User: My starting design is a 66-residue minibinder against a CRISPR-associated endoribonuclease from Bacillota. How does it sit on the target?

Target: MYCRLTISSSDKIVLPFQYNHIIQALLYKFINDEEYSNFLHNNGYTHNKRSFKLFSFSNIITKPLKIDRETKKFVFPEEISIYISCVDAEFLKYIFQSFAVSEKELRIHNNLAHISNVFFRQDVQNYKEEMEVRTLSPITTYSTLFSADGKKKTYYYTPYEEQFSENIRKNLIKKYCAFYDKEPEDTSFSIKPLGKIAERIIIYKGFVIKAYSGDFKISGSEELKKMAFASGIGSKNSQGFGFILPKDEEVL

Starting design: MKVHIFVGPYAKDQDEVLNLAKAHLAAGVRDILVTVQDSKDPKIARANARLVRELRELGVEVEEIS

Structure prediction before any mutation:
Amino acid sequence: MYCRLTISSSDKIVLPFQYNHIIQALLYKFINDEEYSNFLHNNGYTHNKRSFKLFSFSNIITKPLKIDRETKKFVFPEEISIYISCVDAEFLKYIFQSFAVSEKELRIHNNLAHISNVFFRQDVQNYKEEMEVRTLSPITTYSTLFSADGKKKTYYYTPYEEQFSENIRKNLIKKYCAFYDKEPEDTSFSIKPLGKIAERIIIYKGFVIKAYSGDFKISGSEELKKMAFASGIGSKNSQGFGFILPKDEEVL
Amino acid sequence: MKVHIFVGPYAKDQDEVLNLAKAHLAAGVRDILVTVQDSKDPKIARANARLVRELRELGVEVEEIS
């Protein structure tokens, strides 16, 4: 299941270019269950020392009115939309129950706004062997390497490298194991570019993250494709990376 | 606040949709629309027919589309 959240203001909504942490903080603020909030903040779903939050969100899908390069801010219309997905239905339940009973007014960065619409979509596409998807937030996948001086260095795979697809497959298996406490019966999964791919550079806490947006072809097991849509593809999904939808689905 | 729930032709978790609608009603949300798209799968079509009936019994607006 995923949803589209619509946030409305009486004025234009102004956000910094690096707004993902603002959206993430908003989502965590609306978890209105102490036990579940502590579980997500402190633990998440674990498999062999890896921890997963098992949710993702899109970029703001609303086109900005202005990109202010001097102030490094987007100027959005009075209404913006974002998609959210998760593996655990309790995540969406707590967040949207909190939206339903929250104050009319909320603060997003320096903007006064309210939640005007929540659109839930339960349809899981007919899981064909091969499917065409689009990113609504960019995909990141990487390995930790050691440089010549022995320091840790992060290598970000491009979608054109074979290891990009293989790392994503392994990551999906780990996410599945972390949630279901068992391996999937069919571990097949691959992802390949379908047309032009855009590189995105995100700065997070002083680190450069390379991520990739565009259209992709995915193939493999139904179980791993379900995990891909629900948790997001690649790494850092809970920071707003790797949200995908089938290309034949209406985004609005 | 408006809540819209879309149930596509391949959706299998109709009980989650019903529980979601009930949770919003219990929270005091009244502007709820559930759109149910017709399915060619007989199992899904039967589950959708039950879902539509139960939602209408709760007073939730339901739209059925092809």

Expert: Its first strand pairs with a target strand, with binder Lys2, His4 and Phe6 making backbone hydrogen bonds along target Ser116 to Gln122. Binder Val3, Ile5, Leu20 and His24 gather around target Phe120, while His4 and Phe6 rest on target Phe119. All structures here are computed, and every statement about binding comes from a prediction, not a measurement.

User: What happens with binder isoleucine 5 to tyrosine plus phenylalanine 6 to serine?

Expert: Predicted binding is weaker, so the starting design remains the reference, the best so far. Tyr5 still meets target Phe120, but Ser6 loses the packing on target Arg121 and the backbone bond to Gln122. Losing the ring may matter, though either substitution could be responsible.

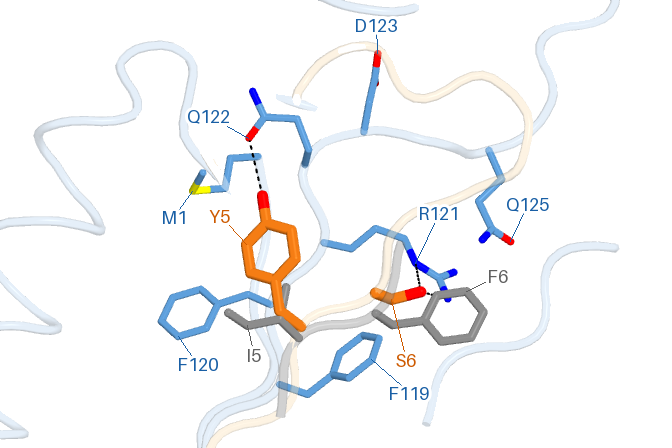
Isoleucine 5 to tyrosine and phenylalanine 6 to serine near target Phe119, Phe120 and Arg121, with old side chains gray, new ones orange and target residues blue. In every panel, a dashed line is a polar contact in that particular model; some don't hold up in repeat predictions, and the text doesn't count them.

User: And alanine 23 to aspartate with histidine 24 to tyrosine?

Expert: This pair is predicted to stabilize the complex and becomes the reference. On the binder's first helix, Tyr24 keeps histidine's contacts with target Phe96 and Phe120 and adds Ala100. Asp23 only grazes target Lys93 and Gln97, where alanine had no lasting contact. Neither substitution can be credited alone.

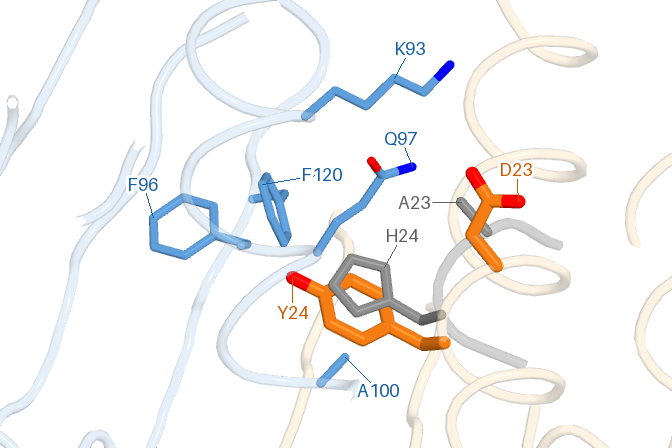
Alanine 23 to aspartate and histidine 24 to tyrosine near target Lys93, Phe96, Ala100 and Phe120.

User: What about valine 29 to glutamine?

Expert: Predicted binding is far weaker. This loop valine lies against target Ala100, a nonpolar spot that may suit an amide poorly. The mutant cannot be placed reliably, so its contacts are unknown.

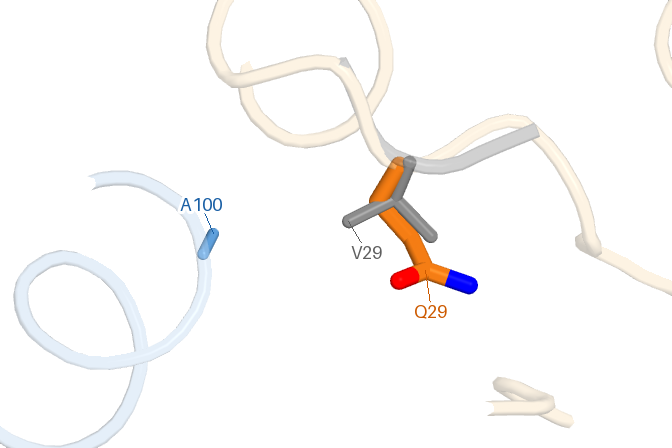
Valine 29 to glutamine beside target Ala100, with the mutant overlaid on the reference pose.

User: Tyrosine 24 to serine?

Expert: Predicted binding is about unchanged, and Tyr24 stays. Serine keeps target Phe96 but gives up Ala100 and Phe120. Binder Val3 and Leu20 gain contact with target Phe96, perhaps compensating, so a large ring seems optional here.

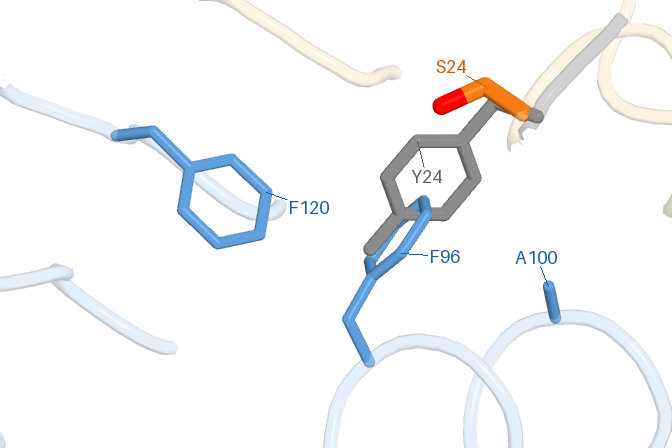
Tyrosine 24 to serine among target Phe96, Ala100 and Phe120.

User: How does histidine 4 to phenylalanine with isoleucine 5 to tryptophan fare?

Expert: It is predicted to destabilize the complex greatly. The binder sits differently: the side chain at 4 moves from target Phe119 to Phe120, the one at 5 does the reverse, and position 4 loses its backbone bond to target Val118. The added bulk may not fit the original strand pairing.

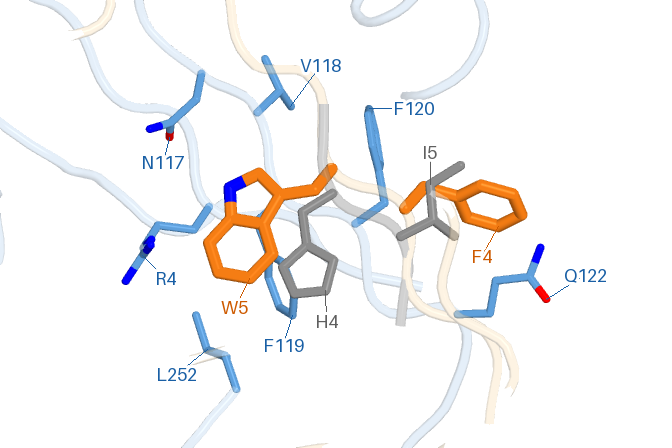
Histidine 4 to phenylalanine and isoleucine 5 to tryptophan near target Val118, Phe119 and Phe120.

User: Valine 7 to isoleucine?

Expert: Predicted binding holds about level, and the reference stands. This strand valine only brushes target Gln122, and isoleucine finds no steady partner, so the extra carbon seems to add nothing.

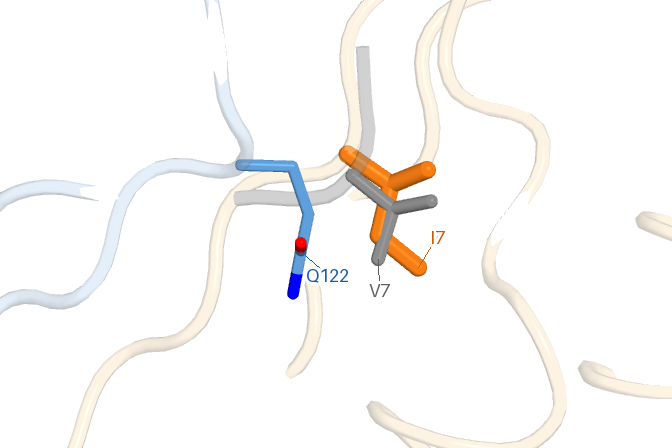
Valine 7 to isoleucine near target Gln122.

User: What does histidine 4 to valine do?

Expert: It makes predicted binding much weaker. Valine retains the backbone bonds to target Val118 and Phe120 and the packing on Phe119, so the contacts don't explain the drop. Possibly histidine's flat, polar ring suits that aromatic neighbour better than a branched side chain.

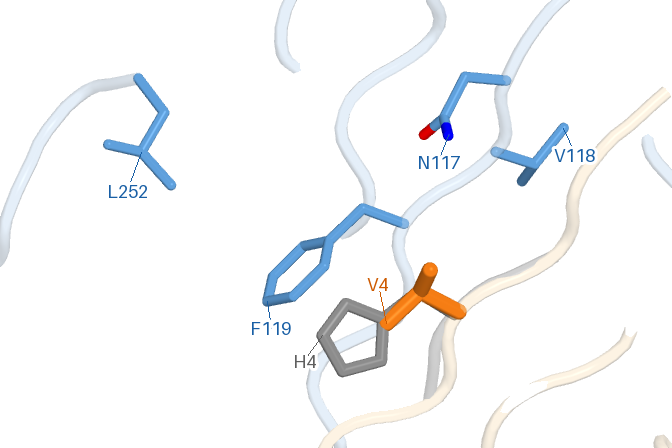
Histidine 4 to valine beside target Asn117, Val118 and Phe119.

User: Isoleucine 5 to methionine together with valine 7 to arginine?

Expert: The combination is predicted to destabilize the complex. Met5 stays on target Phe120, and binder Arg7 and Glu16 gain hydrogen bonds to target Gln122. However, binder Val3 leaves target Phe120 and binder Met1 leaves target Ala100. The new polar bonds may not repay that lost packing.

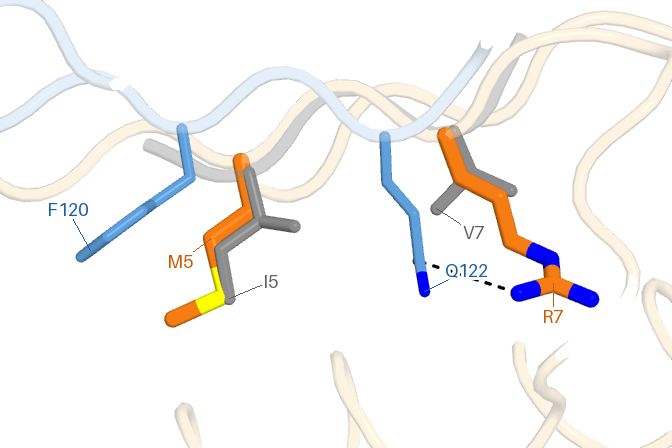
Isoleucine 5 to methionine and valine 7 to arginine near target Phe120 and Gln122.

User: And histidine 4 to tyrosine with phenylalanine 6 to tryptophan?

Expert: Binding is predicted to be far weaker. Both positions keep their backbone bonds, and Tyr4 adds target Asn117, while Trp6 loses target Leu252, which Phe6 touches in the reference. Larger rings may fit poorly around target Phe119, but their effects aren't separated.

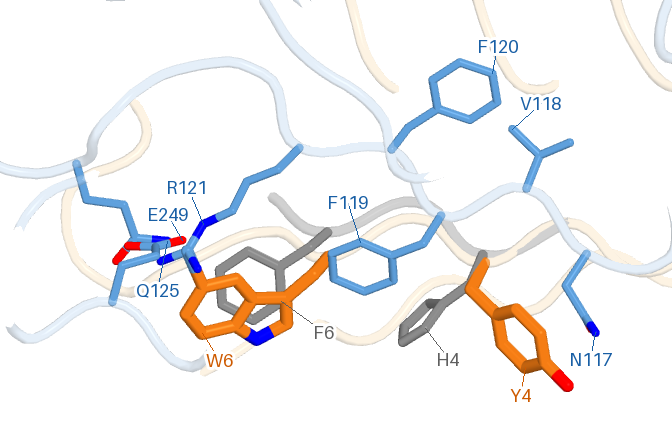
Histidine 4 to tyrosine and phenylalanine 6 to tryptophan near target Asn117, Phe119 and Arg121.

User: Methionine 1 to threonine plus histidine 4 to threonine?

Expert: A large destabilization is predicted. Thr1 hydrogen-bonds to the target backbone at Ala100 and Ile115 but sheds methionine's packing on Ile115 and Val118. Thr4 preserves histidine's contacts, yet so does valine, so losing His4 could account for much of this.

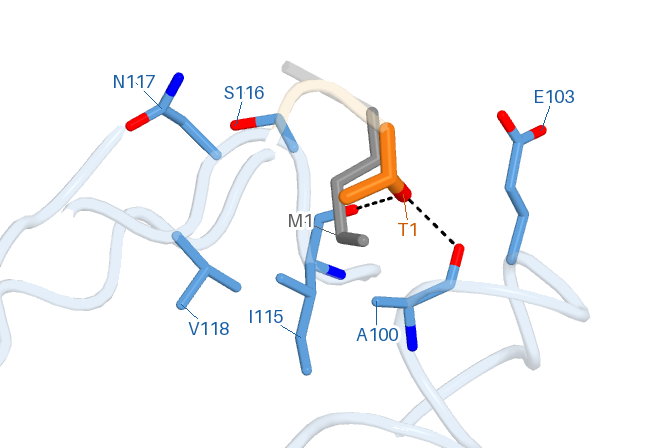
Methionine 1 to threonine near target Ala100, Ile115 and Val118.

User: How about tyrosine 10 to leucine?

Expert: Predicted binding weakens. Either loop residue lies against target Gln125 and Asn126, leaving no clear cause in the contacts. Those amides may prefer a ring with a hydroxyl to a purely aliphatic group.

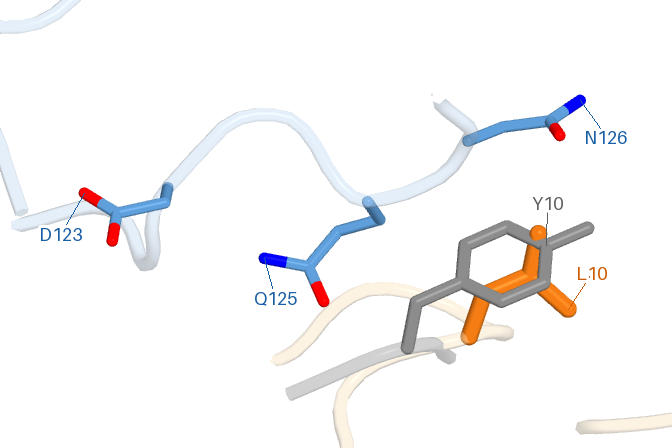
Tyrosine 10 to leucine beside target Gln125 and Asn126.

User: Valine 17 to threonine?

Expert: Predicted binding is stronger, and this mutant becomes the reference. Valine, on the first helix, simply rests against target Gln122, whereas threonine hydrogen-bonds to it. The likely benefit is a polar partner for the glutamine with almost no change in size.

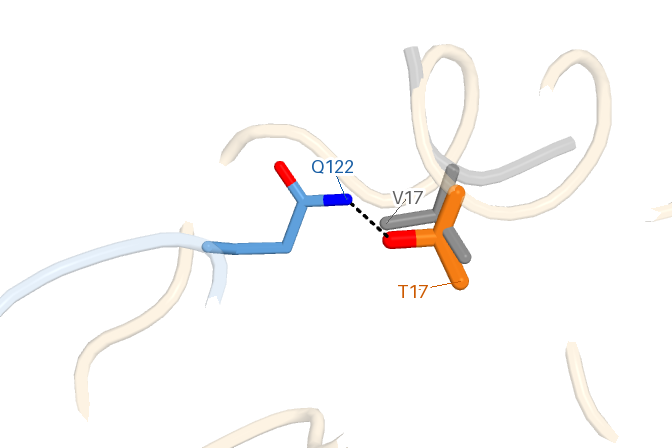
Valine 17 to threonine beside target Gln122.

User: What about phenylalanine 6 to tyrosine?

Expert: The substitution is predicted to destabilize the complex. Tyrosine still covers target Phe119 and Arg121 but loses Leu252, suggesting that the added hydroxyl disturbs the fit near that leucine.

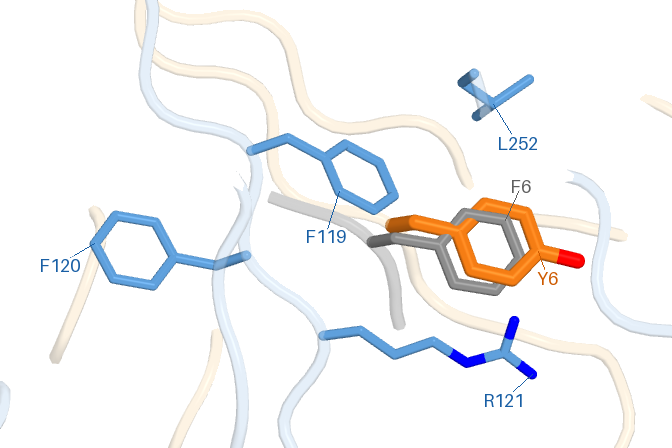
Phenylalanine 6 to tyrosine among target Phe119, Arg121 and Leu252.

User: And phenylalanine 6 to tyrosine combined with alanine 27 to valine?

Expert: Predicted binding is again weaker than the reference's. On the helix, Val27 settles against target Ala100 and Val101, where alanine only skims Ala100. Tyr6 gains a backbone bond to target Gln122 but still misses Leu252, and the additions apparently fail to compensate.

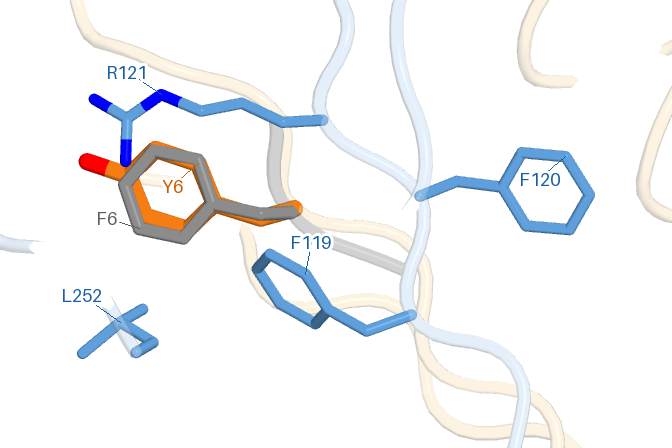
Phenylalanine 6 to tyrosine in the double mutant, near target Phe119, Arg121 and Leu252.

User: Phenylalanine 6 to valine with leucine 20 to methionine?

Expert: Here predicted binding is much weaker. Val6 gains a backbone bond to target Gln122 but loses Leu252, and Met20 keeps target Phe96 but loses Phe120. Either loss of nonpolar packing could contribute.

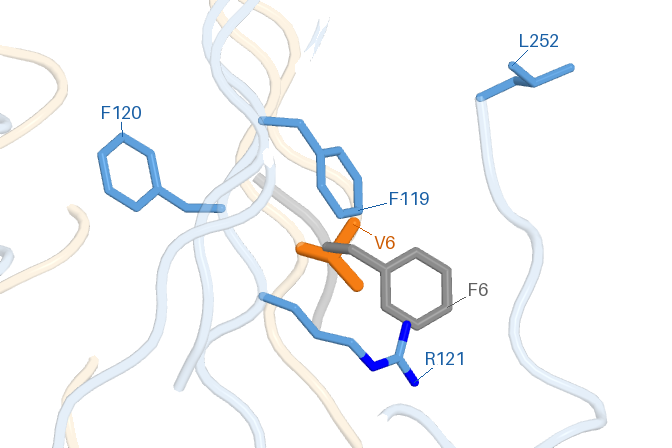
Phenylalanine 6 to valine near target Phe119, Arg121 and Leu252.

User: What does leucine 20 to valine do?

Expert: It is predicted to destabilize the complex sharply. From the helix, leucine spans target Phe96 and Phe120, while the shorter valine reaches only Phe120. As methionine also misses one ring, bridging both appears important.

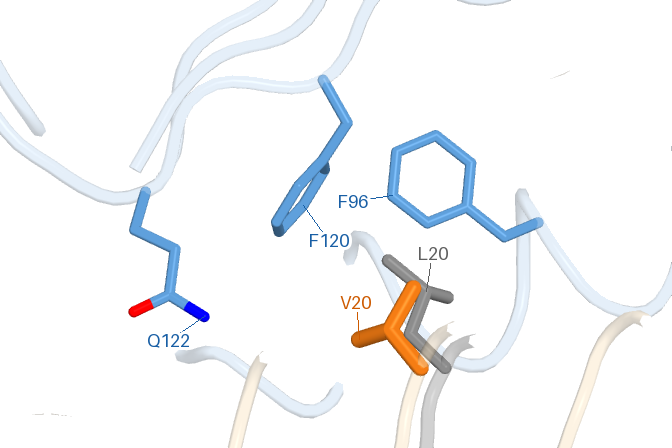
Leucine 20 to valine near target Phe96 and Phe120.

User: Aspartate 23 to glycine plus lysine 40 to glutamate?

Expert: Predicted binding is weaker. Neither position holds the target steadily, before or after, though Gly23 brushes target Gln97, so the contacts offer no explanation. Glycine might loosen the helix, or the loop's charge reversal might be unfavorable.

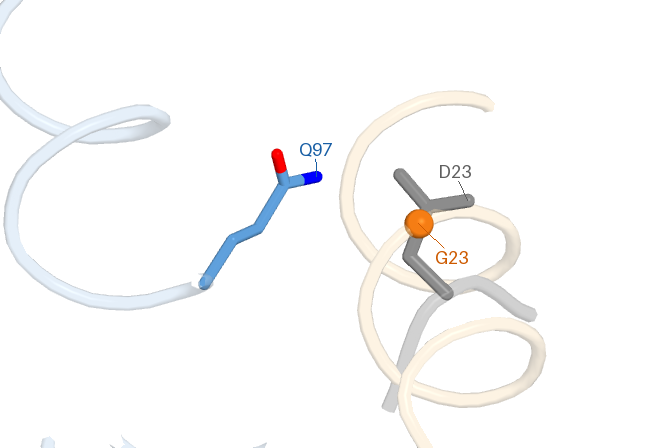
Aspartate 23 to glycine near target Gln97.

User: Which design is best overall?

Expert: The one carrying valine 17 to threonine, alanine 23 to aspartate and histidine 24 to tyrosine. Its predicted binding is far stronger than the starting design's. The interface is confidently modelled, with Tyr24 also hydrogen-bonding to the backbone of target Phe96.

Final design: MKVHIFVGPYAKDQDETLNLAKDYLAAGVRDILVTVQDSKDPKIARANARLVRELRELGVEVEEIS

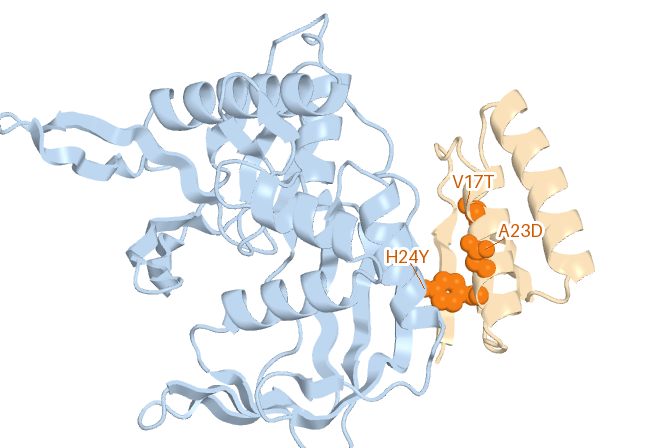
The final complex, with the target pale blue, the binder pale orange and side chains that differ from the start as orange spheres.

User: What does this target want from a binder?

Expert: The predictions favor a strand paired along target Ser116 to Phe120. On one face, binder His4 meets target Phe119, and binder Phe6 meets target Phe119, Arg121 and Leu252. On the other, the binder's aliphatic Val3 and Ile5 meet target Phe120.

Elsewhere on the binder, they favor Leu20 bridging target Phe96 and Phe120, a small hydroxyl-bearing Thr17 for target Gln122, Tyr10 by target Gln125 and Asn126, and nonpolar Val29. Asp23 and Tyr24 help as a pair, although position 24 tolerates serine, as position 7 does isoleucine.

They disfavor replacing binder His4 or Phe6, shortening Leu20, or putting glutamine at 29. Extra hydrogen bonds seem a poor trade when they cost nonpolar packing.